# Nanobody replacements at the interface with toxin RelG

Target, toxin RelG: MSYTVHILPRAQRQLAKLPAEVYPRVREALRALAEEPRPVGCRKLVGREGWRLRVGQYRVIYEIDDEQRLVTILDIGHRREVYRNSL

Starting nanobody, numbered sequentially along the chain: QVQLVESGGGLVQTGGSLRLSCAASGRTDLVNHFGWFRQAPGKEREFVSSIDPDGGPTFYANSVKGRFTISRDNAKNTVYLQMNSLKAEDTAVYYCAATFAFGQPVTSTRHYAYWGQGTQVTVSS

All structures here are models, and the effects on binding are predicted from them rather than measured.

## CDR1 and the target's helices

Should D29E and N32Q be made, recognition of the target is predicted to deteriorate. In the starting binder, Asp29 forms backbone hydrogen bonds with target Tyr23 and Arg27, while Asn32 only grazes that arginine. Each replacement adds a methylene, which may crowd the loop, but the mutant cannot be placed reliably enough to tell. The starting sequence stays.

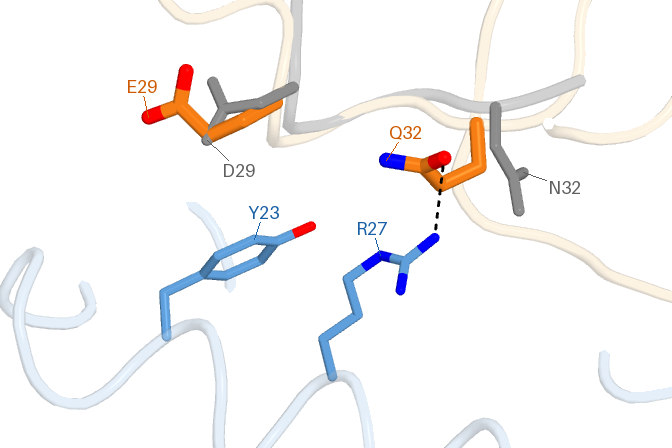
D29E and N32Q near target Tyr23 and Arg27, with old side chains in gray, new ones in orange and target residues in blue. Each close-up shows one of several predicted models, with close polar atoms joined by dashes; the text counts only contacts that most of the models share.

## CDR3 along the target's first strand and adjoining loop

With H111F, the mutant is predicted to bind better than the starting design. Binder His111 hydrogen-bonds to target His6, whereas Phe111 rests against both His6 and Leu8. Burying a nonpolar ring here seems to be worth more than the hydrogen bond it displaces. This becomes the best design so far, and Phe111 is carried forward.

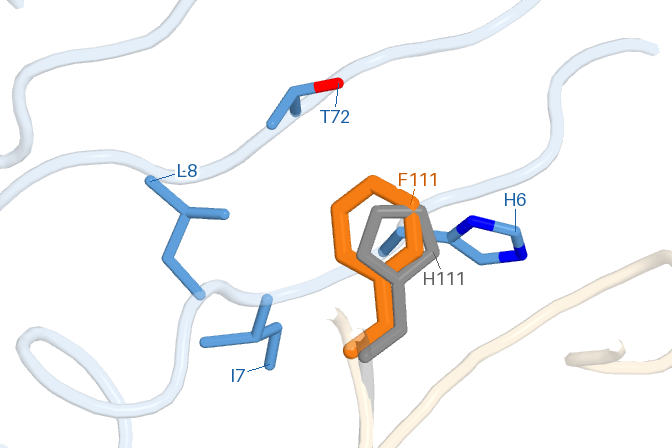
H111F beside target His6, Ile7, Leu8 and Thr72.

Once G103L and R110L are introduced, the modelled interaction weakens sharply. Binder Gly103 only skims target Thr4, and Arg110 has little contact with target Leu8 and Pro9, yet the mutant has no dependable docked position. Glycine may permit a backbone turn that leucine resists, although the two replacements cannot be separated. Neither is kept.

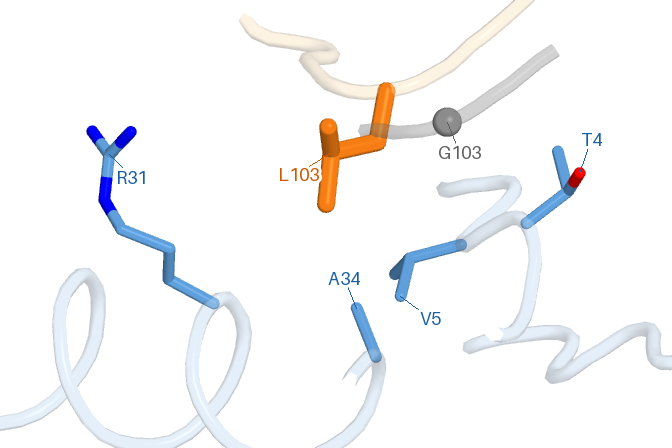
G103L with target Thr4, Val5, Arg31 and Ala34.

## Both loops around target Gln12, Ala16 and Tyr23

The modelled interface after T99I is plausibly less stable. Binder Thr99 hydrogen-bonds to target Gln12, and isoleucine can only lean against it. Both side chains are beta-branched, so the missing hydroxyl is the likely cause: the glutamine loses a polar partner. Thr99 stays.

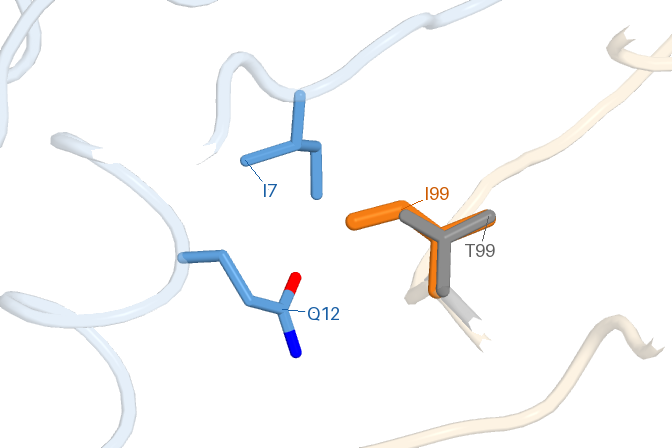
T99I beside target Ile7 and Gln12.

Carrying R27F, the binder is expected to attach less firmly. Its own Arg27, in CDR1, just brushes target Ala16 and Tyr23, and phenylalanine makes no lasting contact at all. A nonpolar ring probably gains nothing without a surface to cover, though so small a contact change does not fully explain the decline. The replacement is dropped.

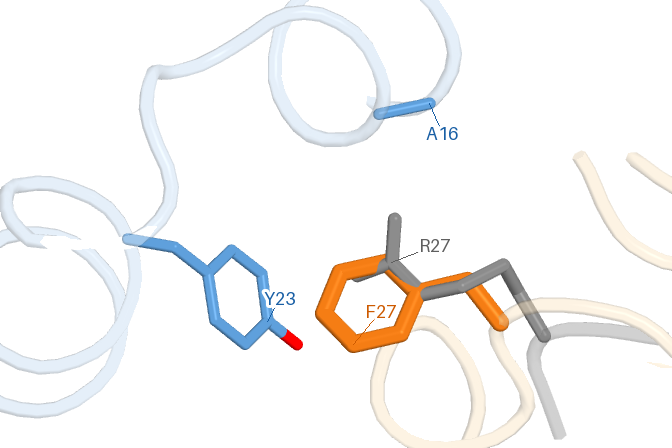
R27F near target Ala16 and Tyr23.

Should L30Q and F100L be made together, predicted recognition deteriorates severely. Binder Leu30 sits against target Ala16 and Tyr23. Phe100 lies on target Ile7 and Arg27 and has a backbone hydrogen bond to Gln12. One replacement puts an amide on a nonpolar patch and the other removes a ring, but with no trustworthy model of the mutant complex, neither can be singled out. Both are discarded.

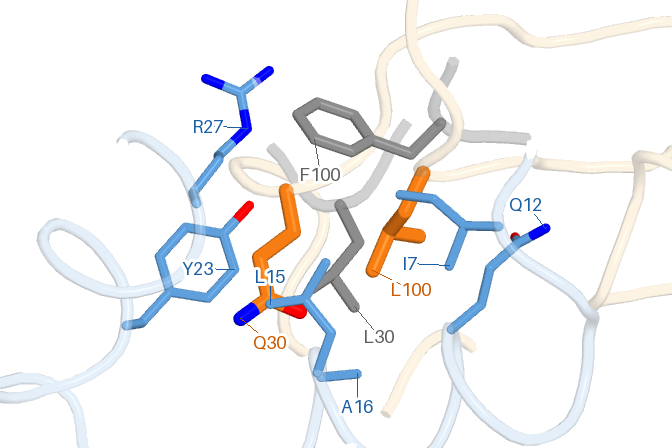
F100L and L30Q among target Ile7, Gln12, Leu15, Ala16, Tyr23 and Arg27.

Against the best design so far, the D29G and T99S mutant is predicted to be far worse. Gly29 loses the aspartate's backbone hydrogen bonds and hardly reaches target Tyr23, while Ser99 fails to hold Gln12 despite retaining a hydroxyl.

The binder shifts. Its Arg27 engages target Ala16 and its Asn32 bonds to target Arg27, but Phe100 loses its hold on target Gln12 and Arg27, and Gln104 loses its bond to target Thr4. The smaller residues may leave both loops too mobile, so Asp29 and Thr99 remain.

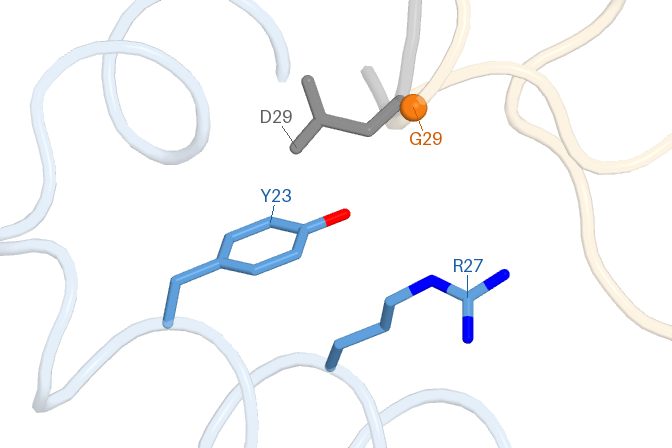
D29G beside target Tyr23 and Arg27.

Once L30I and V106P are introduced, the predicted interaction strengthens greatly. Ile30 covers target Ala16 and Tyr23 as leucine did, and Pro106 settles against target His6, which valine was scarcely reaching. Elsewhere, binder Arg27 bonds to the backbone of target Ala16 and Phe111 reaches target Ile7. Gln104 stops leaning on target Thr4 but gains a backbone hydrogen bond to His6.

Proline may stiffen CDR3 in a shape that suits the strand, though isoleucine could contribute as well. Both are carried forward in the best design so far.

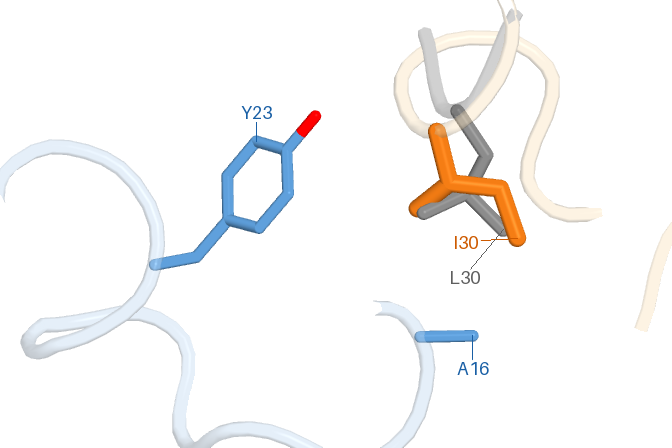
L30I beside target Ala16 and Tyr23.

## The middle of CDR3 and its supporting contacts

The interface after F102K and G103T is predicted to be much less stable. Binder Phe102 pairs backbone to backbone with target Val5, and its ring nestles against target Val5, Leu30 and Arg31. Gly103 has only a glancing contact with target Thr4. The mutant yields no convincing complex. Lysine would bring positive charge to a greasy site beside an arginine, and threonine could restrict the turn. Neither is retained.

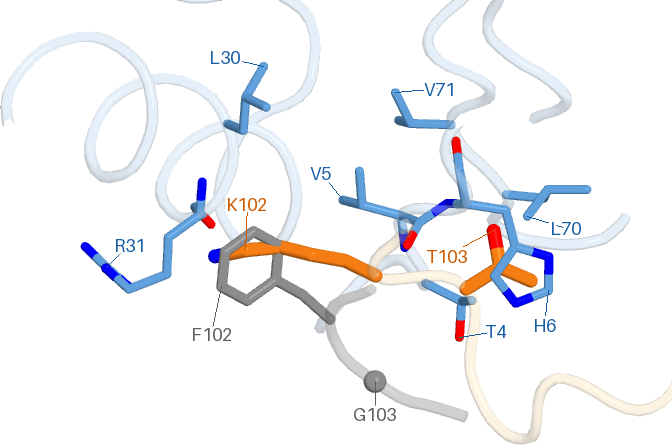
F102K and G103T, laid onto the earlier design's pose, with target Thr4, Val5, His6, Leu30, Arg31, Leu70 and Val71.

Carrying F100H and Y114R, the binder is expected to attach far less firmly. Phe100 now lies against target Ile7, Leu15 and Arg27, while Tyr114 sits at the fringe of target Gln12, Arg13 and Ala16. The mutant's placement is uncertain. Histidine may be too polar for the first site, and arginine could be repelled by target Arg13 at the second. The best design so far is unchanged.

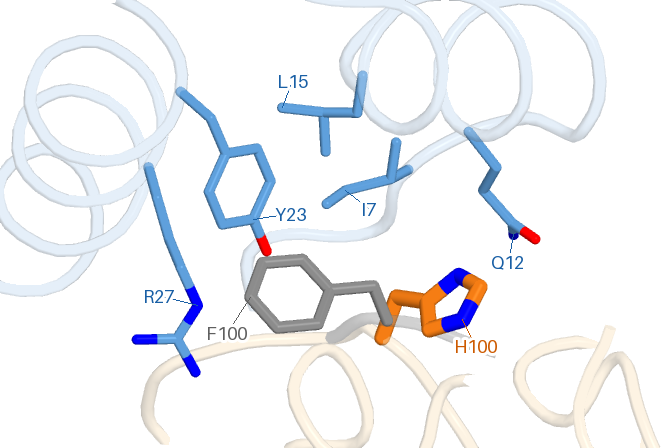
F100H among target Ile7, Gln12, Leu15, Tyr23 and Arg27.

Should R27L and P106R be made, recognition is predicted to deteriorate greatly. Binder Arg27 gives up its bond to the backbone of target Ala16, Pro106 gives up its seat on target His6, and neither new residue finds a consistent partner. Asp29 also loses its bond to target Tyr23, Gln104 its bond to Thr4, and Phe111 its contact with Ile7. Such scattered losses would fit a loosened CDR3, but proline's share is not isolated. Both replacements are dropped.

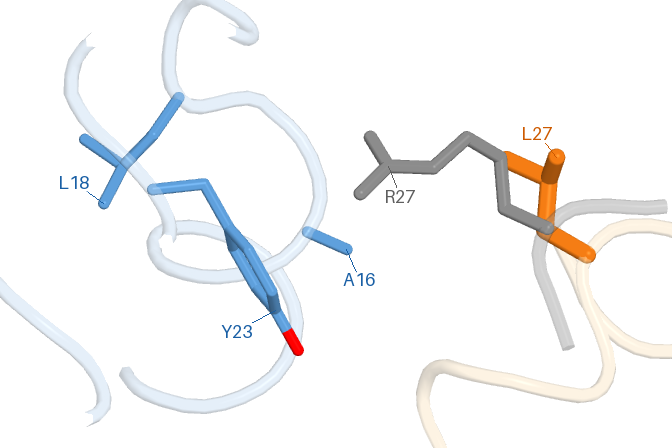
R27L near target Ala16, Leu18 and Tyr23.

For F100D with Q104Y, the prediction is far worse than for the best design so far. Binder Phe100 covers target Ile7, Leu15 and Arg27, and Gln104 makes backbone hydrogen bonds with target Thr4 and His6. No reliable binding arrangement emerges for the mutant. Burying aspartate against isoleucine and leucine is probably costly even with an arginine nearby, and tyrosine might disturb the contacts along the strand. Neither is kept.

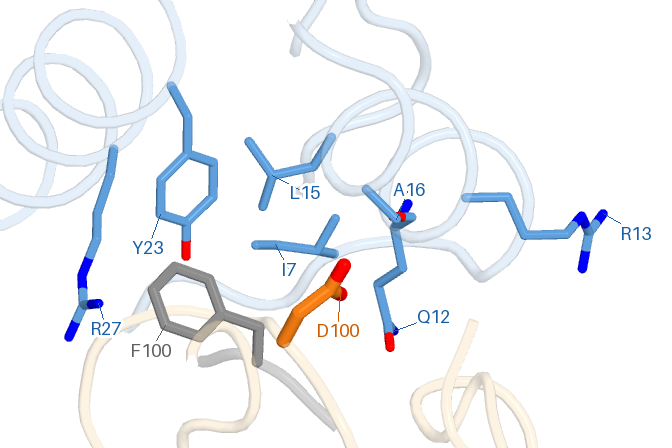
F100D, laid onto the earlier design's pose, with target Ile7, Gln12, Arg13, Leu15, Ala16, Tyr23 and Arg27.

Once A101V is introduced, the predicted interaction persists essentially unaltered. Binder Ala101 lightly touches target Val5 and His6, and valine adds only an equally faint contact with Thr4. Phe100 slips off target Leu15 and Phe111 off target Ile7. The extra bulk appears tolerated without filling anything useful, so alanine stays.

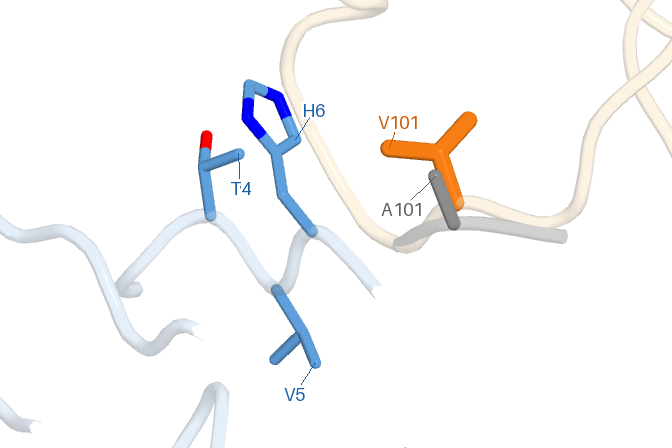
A101V beside target Thr4, Val5 and His6.

The modelled interface after R27S and F100L is plausibly more stable. Ser27 lacks the arginine's bond to target Ala16 and has no persistent contact of its own. Leu100 keeps target Ile7, gives up target Leu15 and Arg27, and makes a backbone hydrogen bond to Gln12. Binder Asp29 loses its bond to target Tyr23.

These contacts, mostly losses, do not explain the gain, and neither replacement can take the credit alone. They do show that position 100 can do without a ring, which casts suspicion on L30Q in the earlier pairing, although the background differed. Both replacements join the best design so far.

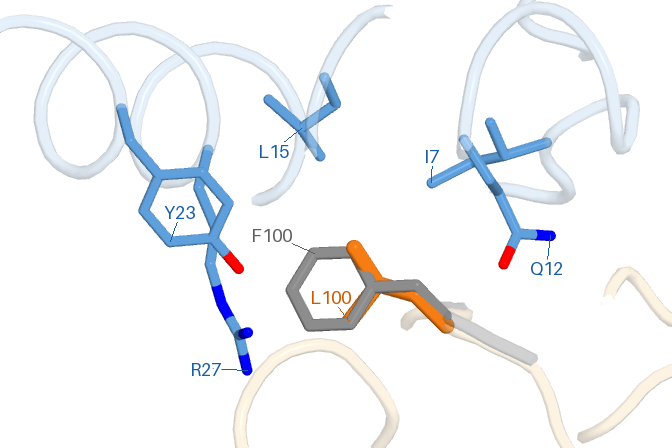
F100L among target Ile7, Gln12, Leu15, Tyr23 and Arg27.

## CDR3 beside target Ile7, Leu8 and Pro9

Carrying L100Q and Y112L, the binder is predicted to attach much less firmly. Gln100 leaves target Ile7 to bond with and lie against Gln12, while Leu112 loses the tyrosine's faint contact with target Pro9.

The binder moves, gaining contacts from Asp29 to target Tyr23, Asn32 to target Arg27 and Phe102 to target Ile7. It loses the bonds from Asp29 to target Arg27, Thr99 to Gln12 and Gln104 to Thr4. The new amide may compete with Thr99 for the same partner. Both replacements are set aside.

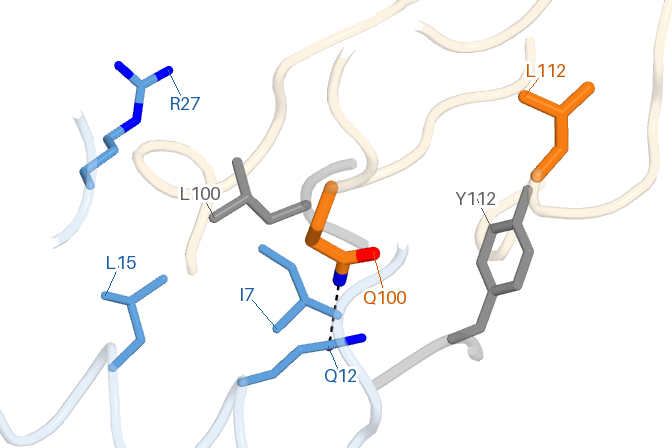
L100Q and Y112L with target Ile7, Gln12, Leu15 and Arg27.

Should F111Q and Y112G be made, predicted recognition deteriorates steeply. Binder Phe111 by now spans target His6, Ile7, Leu8 and Thr72, with a backbone hydrogen bond to Gln12. Gln111 retreats to His6, hydrogen-bonding to it as the original histidine did. Gly112 grazes target Pro9 much as tyrosine does. Binder Ala113 loses Pro9, while Asp29 regains its bond to target Tyr23. Losing the broad aromatic contact probably matters, though glycine may also slacken the loop. Neither is kept.

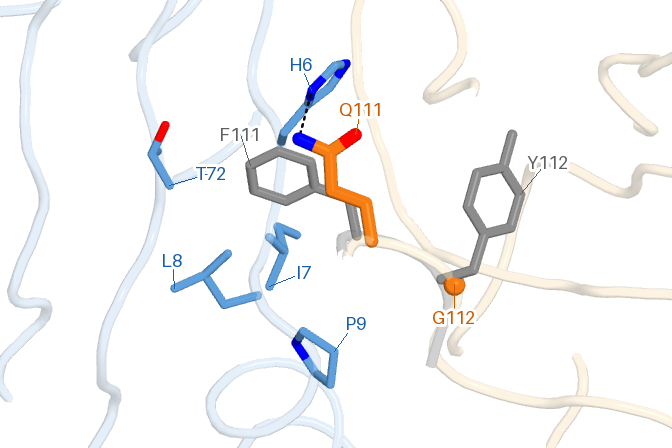
F111Q and Y112G with target His6, Ile7, Leu8, Pro9 and Thr72.

The R110Y mutant is predicted to bind far worse than the best design so far. Binder Arg110 only skirts target Leu8 and Pro9, whereas tyrosine presses against Leu8. Binder Leu100 then trades target Ile7 for Gln12 and Leu15, and Ala101 meets target His6. The backbone hydrogen bonds from Asp29 to target Arg27 and from Gln104 to target Thr4 disappear. The added contact seems to come at the expense of the wider fit, so Arg110 stays.

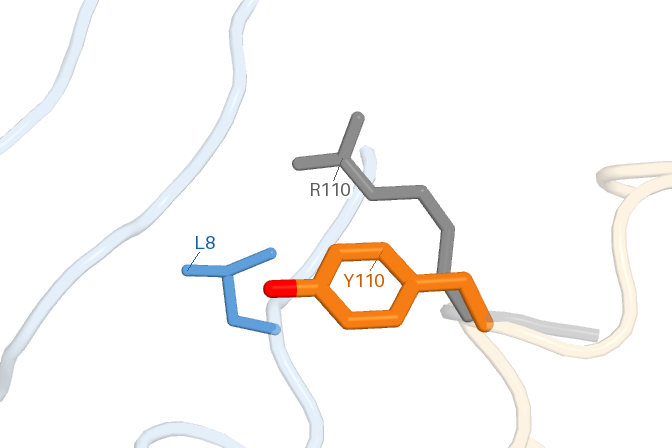
R110Y beside target Leu8.

## What RelG wants from a binder

The best design overall carries R27S, L30I, F100L, V106P and H111F. Its interface is modelled with confidence, and it is predicted to bind far better than the starting nanobody.

Final sequence: QVQLVESGGGLVQTGGSLRLSCAASGSTDIVNHFGWFRQAPGKEREFVSSIDPDGGPTFYANSVKGRFTISRDNAKNTVYLQMNSLKAEDTAVYYCAATLAFGQPPTSTRFYAYWGQGTQVTVSS

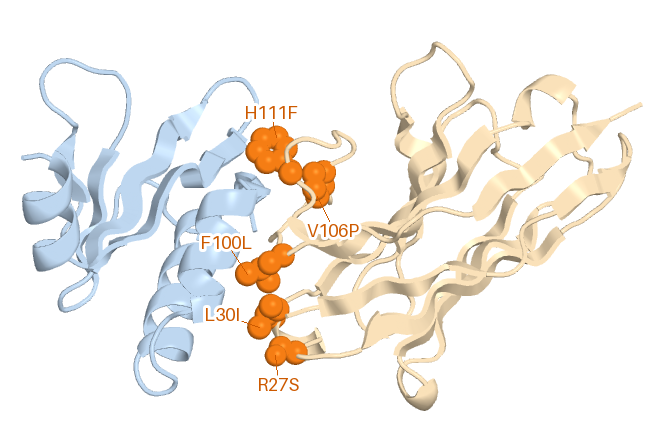
The whole final complex, with the target in pale blue, the binder in pale orange and side chains that differ from the start as orange spheres.

The predictions favor a CDR3 that follows the target's first strand, combining backbone hydrogen bonds with nonpolar cover. Binder Phe102 pairs with target Val5 and rests on Val5, Leu30 and Arg31, while Gln104 bonds to target Thr4 and His6 and Pro106 lies against His6. The clearest single preference is for phenylalanine at binder position 111, over target His6, Ile7, Leu8 and Thr72.

Toward the helices, the models favor a nonpolar residue at binder position 100 against target Ile7, Thr99 as a hydrogen-bond partner for target Gln12, and Ala113 against target Pro9 and Gln12. In CDR1, they favor retaining Asp29, with its backbone bond to target Arg27, and an aliphatic residue at position 30. Serine is acceptable at binder position 27, where large nonpolar residues find nothing to hold.

The predictions argue against isoleucine at binder position 99 and tyrosine at 110, even though each touches the target. They also discourage polar or charged residues at 30, 100, 102 and 111 and larger ones in place of Gly103, though much of that evidence comes from paired replacements.